User: The target is the Barstar (barnase inhibitor) domain-containing protein from an unclassified Actinoplanes.
Target sequence: MTKPPERGVEPLWDRWRTDPPETVNTWAELPAGQREAWLEVASKYRWRNPLRRGTRHARHGEELPVLILDGRYATDLASVYCALGEAVNGPGGYYGSNPYALRDCLHGGEPNYFGLPAPFILVWQAYEVALQHVDEIGLGAVLGMLAESGVRLEKQ
Nanobody parent sequence, with residues numbered sequentially along the chain: EVQLVESGGGLVQAGGSLRLSCAASGRTSGIKQMGWFRQAPGKERTFVARISWSDGYTYYADSVKGRFTISRDNAKNTVYLQMNSLKPEDTAIYYCAALALGSDGRLYYYWGQGTQVTVSS

Modelled complex:
């Protein structure tokens, strides 16, 4: 494992080393401007603790699996990635922190050790929260990457 | 593993009402949501309404808001779609859908066979 996260995220990293999140949405307890730190810790924790089993893409003719994104707290771009990481990989889960990282997760190898790869259905609950609060260009980049990768989005 | 049976479709005049029912059986403990989609002749299947199994939260397509109401009978694993103020544009095959856990632990849509709703002008 590479060295610990940068200064400024050390309290989160120290906590996660011994007590990783067991429930979703704990990142929402951080002030909105500090949720990038959550993403950095989640990414480094995943690197240190890779998924034990890989996943595969849905094959032609198979039903698509469905993931549910809880959008209630998705008020900035970092929060969107926090919620998405947990939709895919559970509490403290990571699934990218920028469009390039998201693309890598969606199109990982076969098997994919980043989580469920595209294609899948994403049910985005409370989508209006992101629509009202997240930077339009940043949200557009996330939506565009999902669409280009074969993710079928259901806004709710 | 989840089986869905729709009922209540039929022919009705514009402005009329119908109530659709969908009973779930089989592996029902994993159901997270139930809802309705519809497919008009020559069109893609589209979302109509859903209800969350845990808290009863509902969500509707814009085209049916205020006219359709989805509800659930917890004891019977059954959902209902009350369709009021029906329009010819509502003519479609209505499919019940469940969003439920599969044997691999992932969520999937499960579908009924559909029930025809025809609204005459």
């Amino acid at each position: 494992m590479t060295k610990p996260p940068e200064r400024g995220v050390e309290p989160l990293w120290d906590r996660w080393r011994t007590d990783p999140p067991e429930t979703v949405n704990t990142w929402a307890e951080l002030p909105a401007g500090q949720r990038e730190a959550w993403l950095e810790v989640a990414s480094k924790y995943r690197w240190r603790n890779p998924l034990r089993r890989g996943t595969r893409h849905a094959r032609h003719g198979e039903e698509l699996p469905v993931l549910i994104l809880d959008g209630r707290y998705a008020t900035d771009l970092a929060s969107v990635y926090c919620a998405l990481g947990e939709a895919v990989n559970g509490p403290g889960g990571y699934y990218g922190s920028n469009p390039y990282a998201l693309r890598d997760c969606l199109h990982g190898g076969e098997p994919n050790y980043f989580g469920l790869p595209a294609p899948f259905i994403l049910v985005w609950q409370a989508y209006e929260v992101a629509l009202q609060h997240v930077d339009e260009i940043g949200l557009g980049a996330v939506l565009g990457m999902l669409a280009e990768s074969g993710v079928r989005l259901e806004k709710q | 593993e989840v089986q869905l049976v729709e009922s209540g479709g039929g022919l009705v005049q514009a402005g009329g009402s119908l109530r659709l029912s969908c009973a779930a059986s089989g592996r029902t403990s994993g159901i997270k949501q139930m809802g309705w989609f519809r497919q008009a002749p020559g069109k893609e299947r589209t979302f109509v309404a859903r209800i969350s199994w845990s808290d009863g939260y509902t969500y509707y397509a814009d085209s049916v808001k205020g006219r359709f109401t989805i509800s659930r009978d917890n004891a019977k694993n059954t959902v209902y779609l009350q369709m009021n103020s029906l329009k010819p544009e509502d003519t479609a095959i209505y499919y019940c859908a469940a969003l439920a856990l599969g044997s691999d632990g992932r969520l999937y849509y499960y579908w009924g066979q559909g029930t025809q709703v025809t609204v005459s002008s």
All structures and binding effects discussed here are computed, and none should be taken as a laboratory finding.

User: Is Y109->L, in CDR3, predicted to confer improved recognition of the target?

Model: No, predicted recognition worsens by a large margin, so the parent sequence stays as it is. In the parent, Y109 lies against the target's strand residues V66, I121 and E154, and also hydrogen-bonds to E154. The mutant has no reliably predicted placement, so its own contacts can't be read. A likely reason is that leucine is greasy enough for V66 and I121 but has no polar group to offer E154.

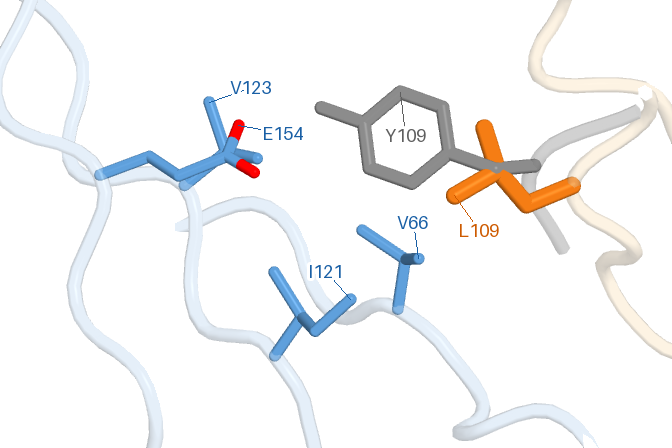
Close-up of Y109->L laid onto the parent's pose, with the old side chain gray, the new one orange and target residues V66, I121, V123 and E154 blue. In every panel, a dashed line is a polar contact in that particular model; the description keeps to bonds found in a majority of the models.

User: True or false: compared with the parent sequence, L99->G in CDR3 changes predicted binding to the target very little.

Model: False; predicted binding deteriorates, and the drop is large. The parent is kept. L99 sits against V66 and I68, two nonpolar residues on a strand of the target. With glycine there, the prediction no longer settles on a dependable arrangement. Glycine has no side chain to cover that greasy surface, which probably accounts for much of the loss.

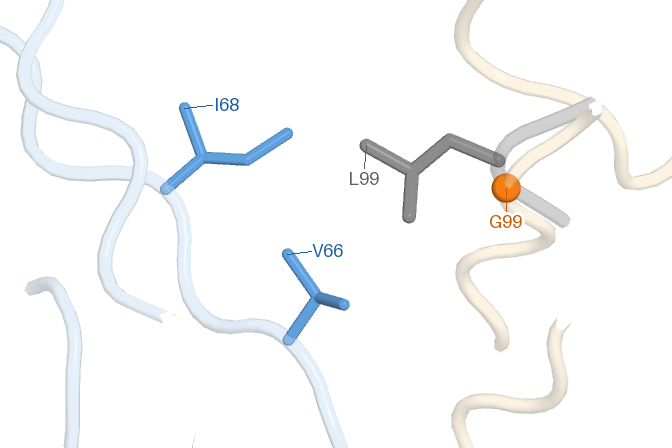
Close-up of L99->G laid onto the parent's pose, with target residues V66 and I68.

User: I am working through a panel of designs and would really appreciate your view: does Y59->V, in CDR2, make the binder stick better to the target in the predictions?

Model: No, it makes predicted binding much worse, and the parent sequence carries on unchanged. Y59 rests on the target's Q156, near the end of the target chain. Once it is valine, the binder's position can't be predicted with confidence. My inference is that valine is too small to replace the broad contact surface of tyrosine.

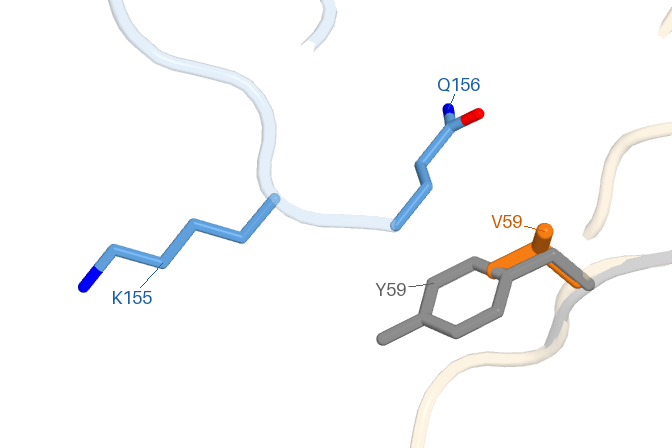
Close-up of Y59->V laid onto the parent's pose, with target residues K155 and Q156.

User: Would Y109->F leave the binder binding the target any differently from the parent sequence, as predicted?

Model: Yes, far more weakly, so this mutant is not carried forward. Phenylalanine keeps the aromatic ring of Y109 and removes only its hydroxyl. The parent's tyrosine touches V66, I121 and E154 and hydrogen-bonds to E154; the mutant yields no trustworthy pose to compare. Since so little else changes, the hydroxyl, and with it the bond to E154, appears to matter a great deal.

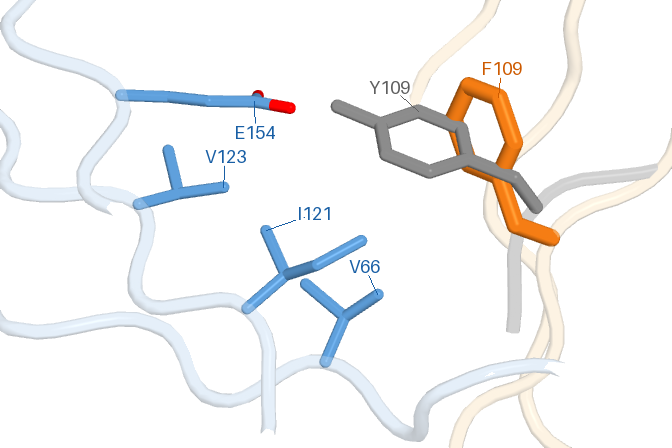
Close-up of Y109->F laid onto the parent's pose, with target residues V66, I121, V123 and E154.

User: Is the predicted binding of the binder to the target lower or higher after R50->H, in CDR2?

Model: Lower, though the fall is less severe than those before it. The parent sequence stands. R50 makes a hydrogen bond to the target's Q156, and the histidine mutant gives no firm placement in which to look for a replacement. Histidine is polar too, so perhaps its different size and shape prevent it from serving Q156 equally well, but the contacts can't confirm this.

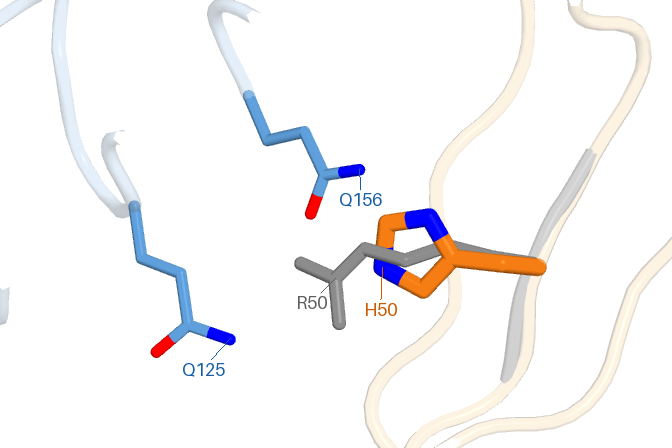
Close-up of R50->H laid onto the parent's pose, with target residues Q125 and Q156.

User: Does Y110->R, late in CDR3, confer improved recognition of the target in the predictions?

Model: Yes, predicted recognition improves, and the mutant becomes the new parent sequence. Y110 has no lasting contact with the target. R110 forms a salt bridge with E63, in a target loop. A positive side chain facing an acidic residue is a plausible source of the gain.

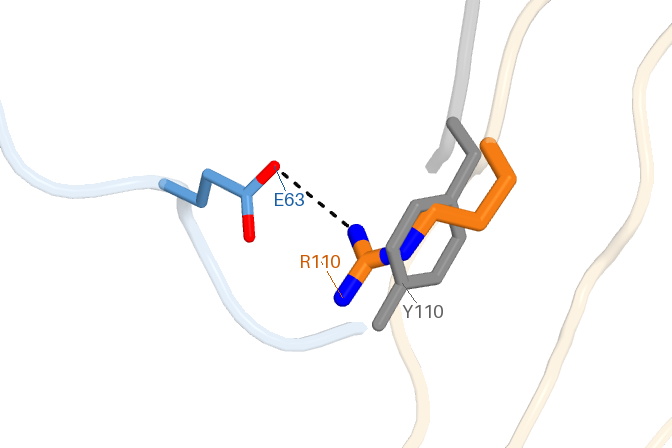
Close-up of Y110->R, with target residue E63.

User: True or false: compared with this new parent sequence, Y108->L in CDR3 changes predicted binding to the target very little.

Model: False; predicted binding deteriorates sharply, and the parent with R110 is retained. Y108 lies over the target's loop residues E63, L64 and P65. The leucine mutant has no pose firm enough to show what remains of that contact. Leucine is nonpolar but smaller and not aromatic, so it probably covers this mixed patch less well.

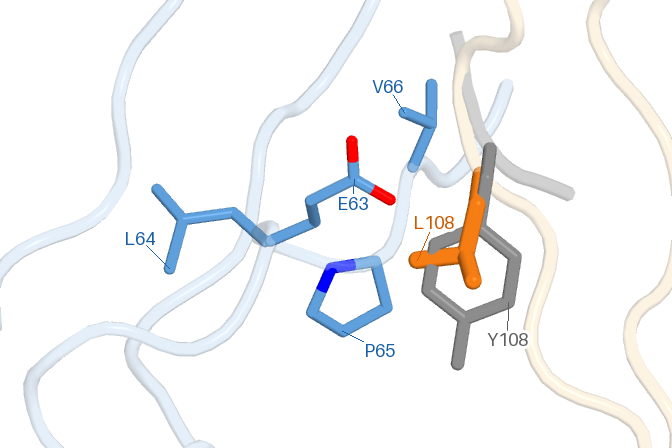
Close-up of Y108->L, with target residues E63, L64, P65 and V66.

User: For the same panel, does L99->W make the binder stick better to the target, going by the predictions?

Model: No, it makes predicted binding much worse, and the parent does not change. L99 touches both V66 and I68, while W99 keeps only I68. Elsewhere, the binder's R50 picks up a hydrogen bond to the target's Q125, but that doesn't rescue the mutant. Tryptophan is probably too bulky for this spot, just as glycine offers too little.

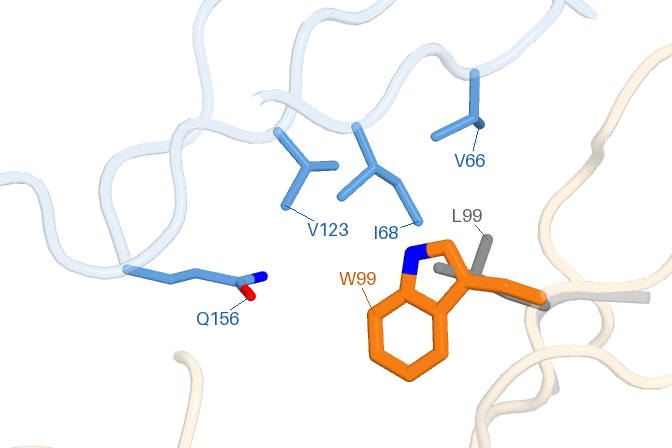
Close-up of L99->W, with target residues V66, I68, V123 and Q156.

User: Would R110->F leave the binder binding the target any differently from the parent sequence, as predicted?

Model: Yes, more weakly, so R110 stays. The arginine's salt bridge with the target's E63 disappears, and F110 finds no stable contact of its own. Phenylalanine carries no charge, so it has little to offer an acidic partner.

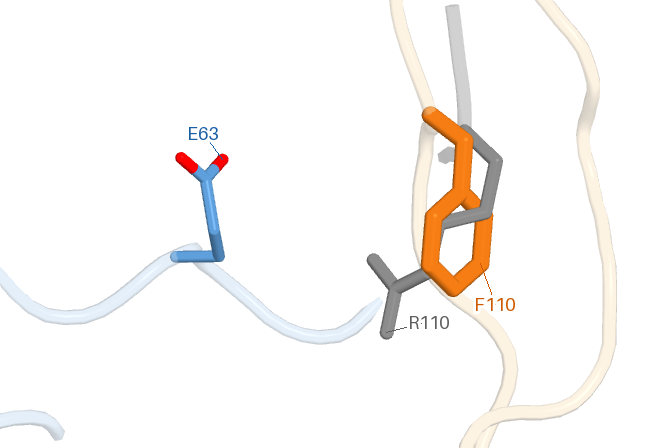
Close-up of R110->F, with target residue E63.

User: Is the predicted binding of the binder to the target lower or higher after L107->D, in CDR3?

Model: Lower, and the parent sequence keeps L107. The backbone of residue 107 hydrogen-bonds to the backbone of the target's V66 both before and after the swap. What goes is the leucine side chain's contact with V66 and I68. A charged aspartate is a poor match for those two nonpolar residues, which likely explains the loss.

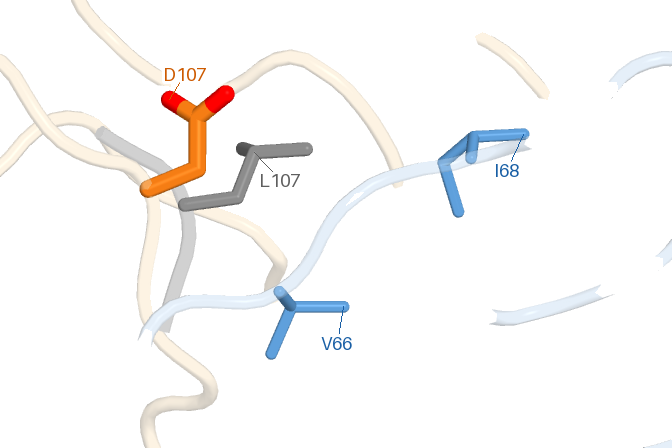
Close-up of L107->D, with target residues V66 and I68.

User: Does L107->V confer improved recognition of the target in the predictions?

Model: Yes, predicted recognition improves, and V107 joins R110 in the parent sequence. The backbone hydrogen bond to V66 is preserved. The valine side chain still touches V66 but no longer reaches I68. Valine keeps the position nonpolar, which fits its surroundings, yet the contacts don't explain why it should outdo leucine.

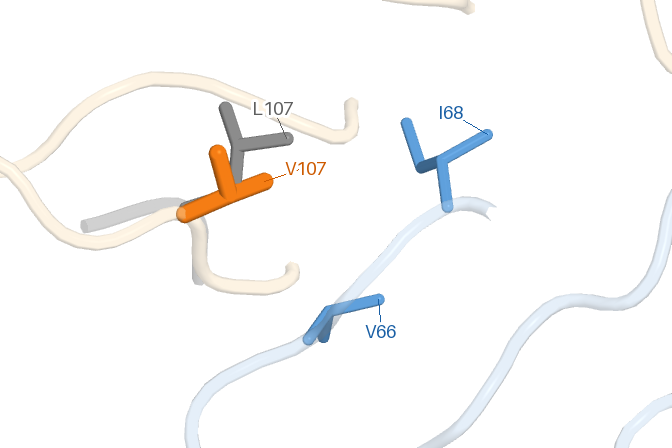
Close-up of L107->V, with target residues V66 and I68.

User: True or false: compared with the parent sequence, R50->N in CDR2 changes predicted binding to the target very little.

Model: False; predicted binding improves, and N50 is carried forward. R50 rests on the target's Q125 and hydrogen-bonds to Q156; N50 keeps only the bond to Q156. Around it, the binder's Q33 now touches I68, Y57 meets R72 and Y59 reaches Q125, while R106 loses L116. The smaller asparagine may give its neighbors room to settle, though that is an inference.

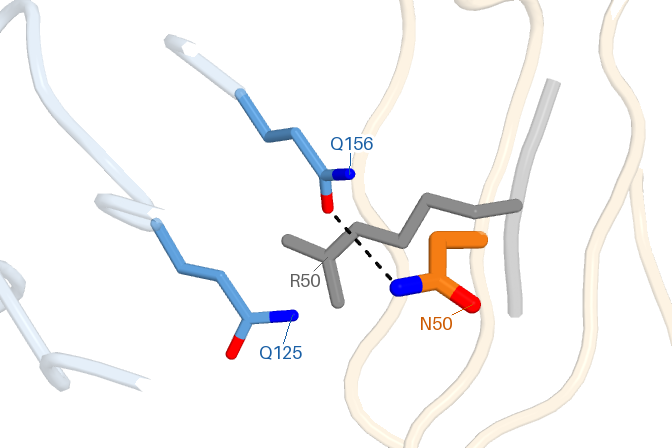
Close-up of R50->N, with target residues Q125 and Q156.

User: What about R110->K: does it make the binder stick better to the target, as predicted?

Model: No, predicted binding stays roughly where it was, and the parent keeps R110. The salt bridge to the target's E63 is gone, and K110 shows no lasting contact. Lysine is still positively charged, so a general attraction to E63 may be enough here, even without a defined salt bridge.

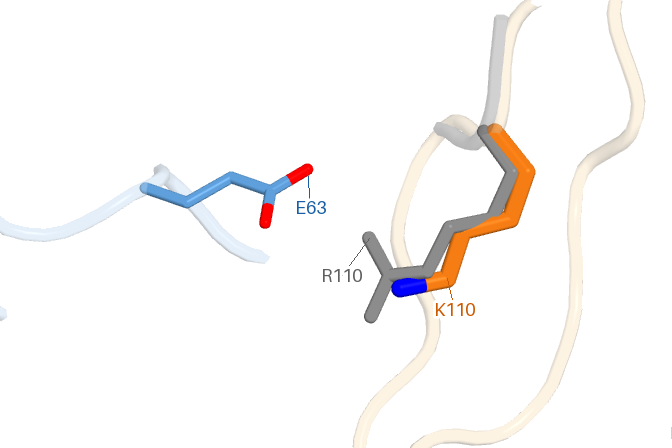
Close-up of R110->K, with target residue E63.

User: Would K32->G, in CDR1, leave the binder binding the target any differently from the parent sequence, as predicted?

Model: No, essentially no differently, so the parent is left alone. K32 only grazes the target's I68, and G32 makes no steady contact. The binder's K65 also loses its salt bridge with E128, on a target helix. With the predicted outcome unmoved, neither contact looks important to this interface.

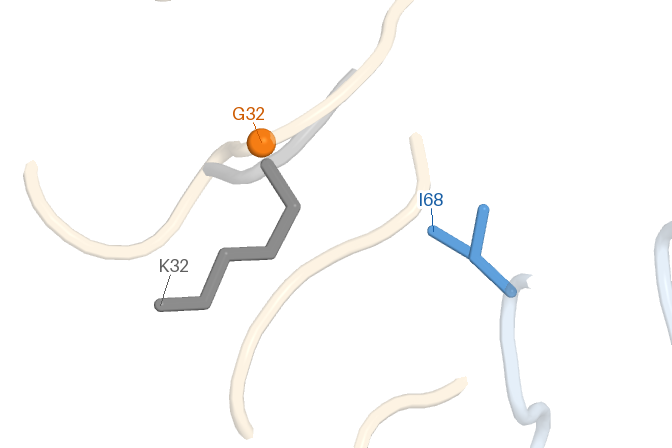
Close-up of K32->G, with target residue I68.

User: Is the predicted binding of the binder to the target lower or higher after V107->I, in CDR3?

Model: Neither; it is essentially the same, and V107 remains. The backbone hydrogen bond to the target's V66 is present with either residue. Isoleucine is a slightly larger nonpolar side chain, and the extra bulk seems to bring neither benefit nor harm.

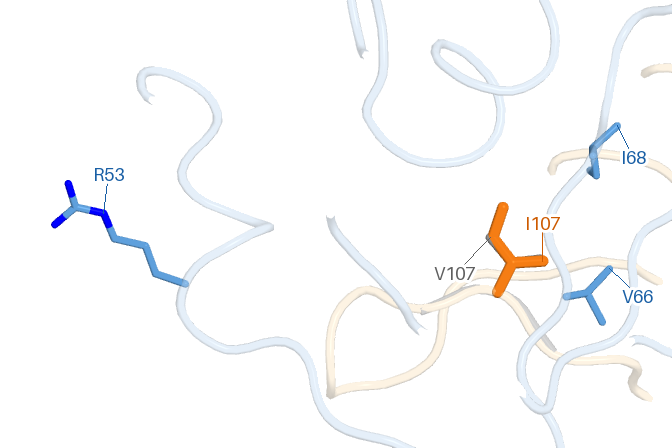
Close-up of V107->I, with target residues R53, V66 and I68.

User: Does Y109->T confer improved recognition of the target in the predictions?

Model: No, predicted recognition worsens by a large margin, and the parent sequence holds. Y109 still touches V66, I121 and E154 and hydrogen-bonds to E154, whereas the threonine mutant has no confidently predicted position. Threonine has a hydroxyl but no ring, and is much smaller. Beside the phenylalanine result, this suggests that the position needs ring and hydroxyl together.

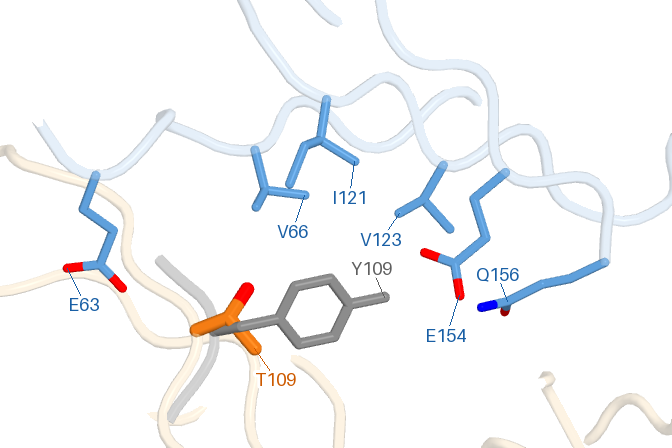
Close-up of Y109->T laid onto the parent's pose, with target residues E63, V66, I121, V123, E154 and Q156.

User: Which sequence comes out best overall, and how does it differ from the start?

Model: The best is the parent as it now stands, with Y110->R, L107->V and R50->N. It is predicted to bind far better than the starting design, and its modelled interface is a confident one.
Final sequence: EVQLVESGGGLVQAGGSLRLSCAASGRTSGIKQMGWFRQAPGKERTFVANISWSDGYTYYADSVKGRFTISRDNAKNTVYLQMNSLKPEDTAIYYCAALALGSDGRVYYRWGQGTQVTVSS

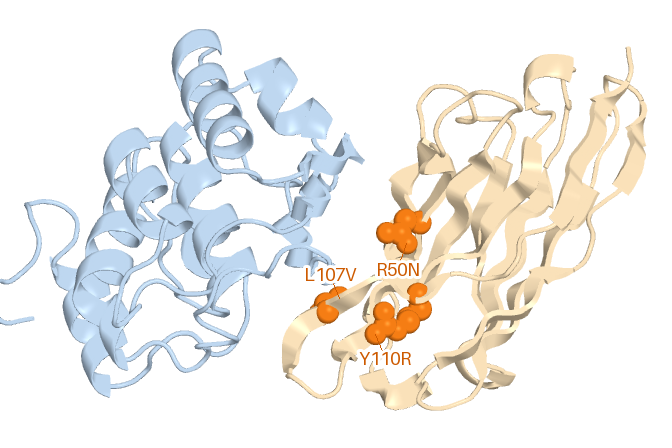
The whole final complex, with the target pale blue, the binder pale orange and the side chains that differ from the start shown as orange spheres.

User: So what does this target want from a binder?

Model: The predictions favor a CDR3 that covers the target's nonpolar strand residues while satisfying the polar and charged groups around them. Y109 is the most demanding position: it faces V66, I121 and E154, and leucine, phenylalanine and threonine all fare far worse. Keep the tyrosine. At 99, facing V66 and I68, a leucine-sized nonpolar side chain is favored; avoid both glycine and tryptophan. Y108, over E63, L64 and P65, is best kept aromatic, although leucine is the only alternative tried.

Position 107 wants a modest nonpolar side chain. Valine ranks above leucine, isoleucine matches valine, and aspartate does worse even with its backbone bond to V66 intact. Position 110, near E63, favors a positive charge: arginine and lysine come out alike, while tyrosine and phenylalanine trail arginine.

In CDR2, asparagine suits position 50, where it hydrogen-bonds to Q156; arginine ranks lower, and histidine falls below arginine. Several neighboring contacts shift along with asparagine, so its own share of the gain is uncertain. Keep Y59 as well, since valine there is heavily penalized. K32, by contrast, looks free to change.

Other features of the final model are untested. D55 forms a salt bridge with the target's R72, which seems worth preserving. The binder's D62 lies near E128, and its R106 near R56, each pairing like charges. Those are reasonable places to look for further improvement, but no swap here shows whether changing them would help.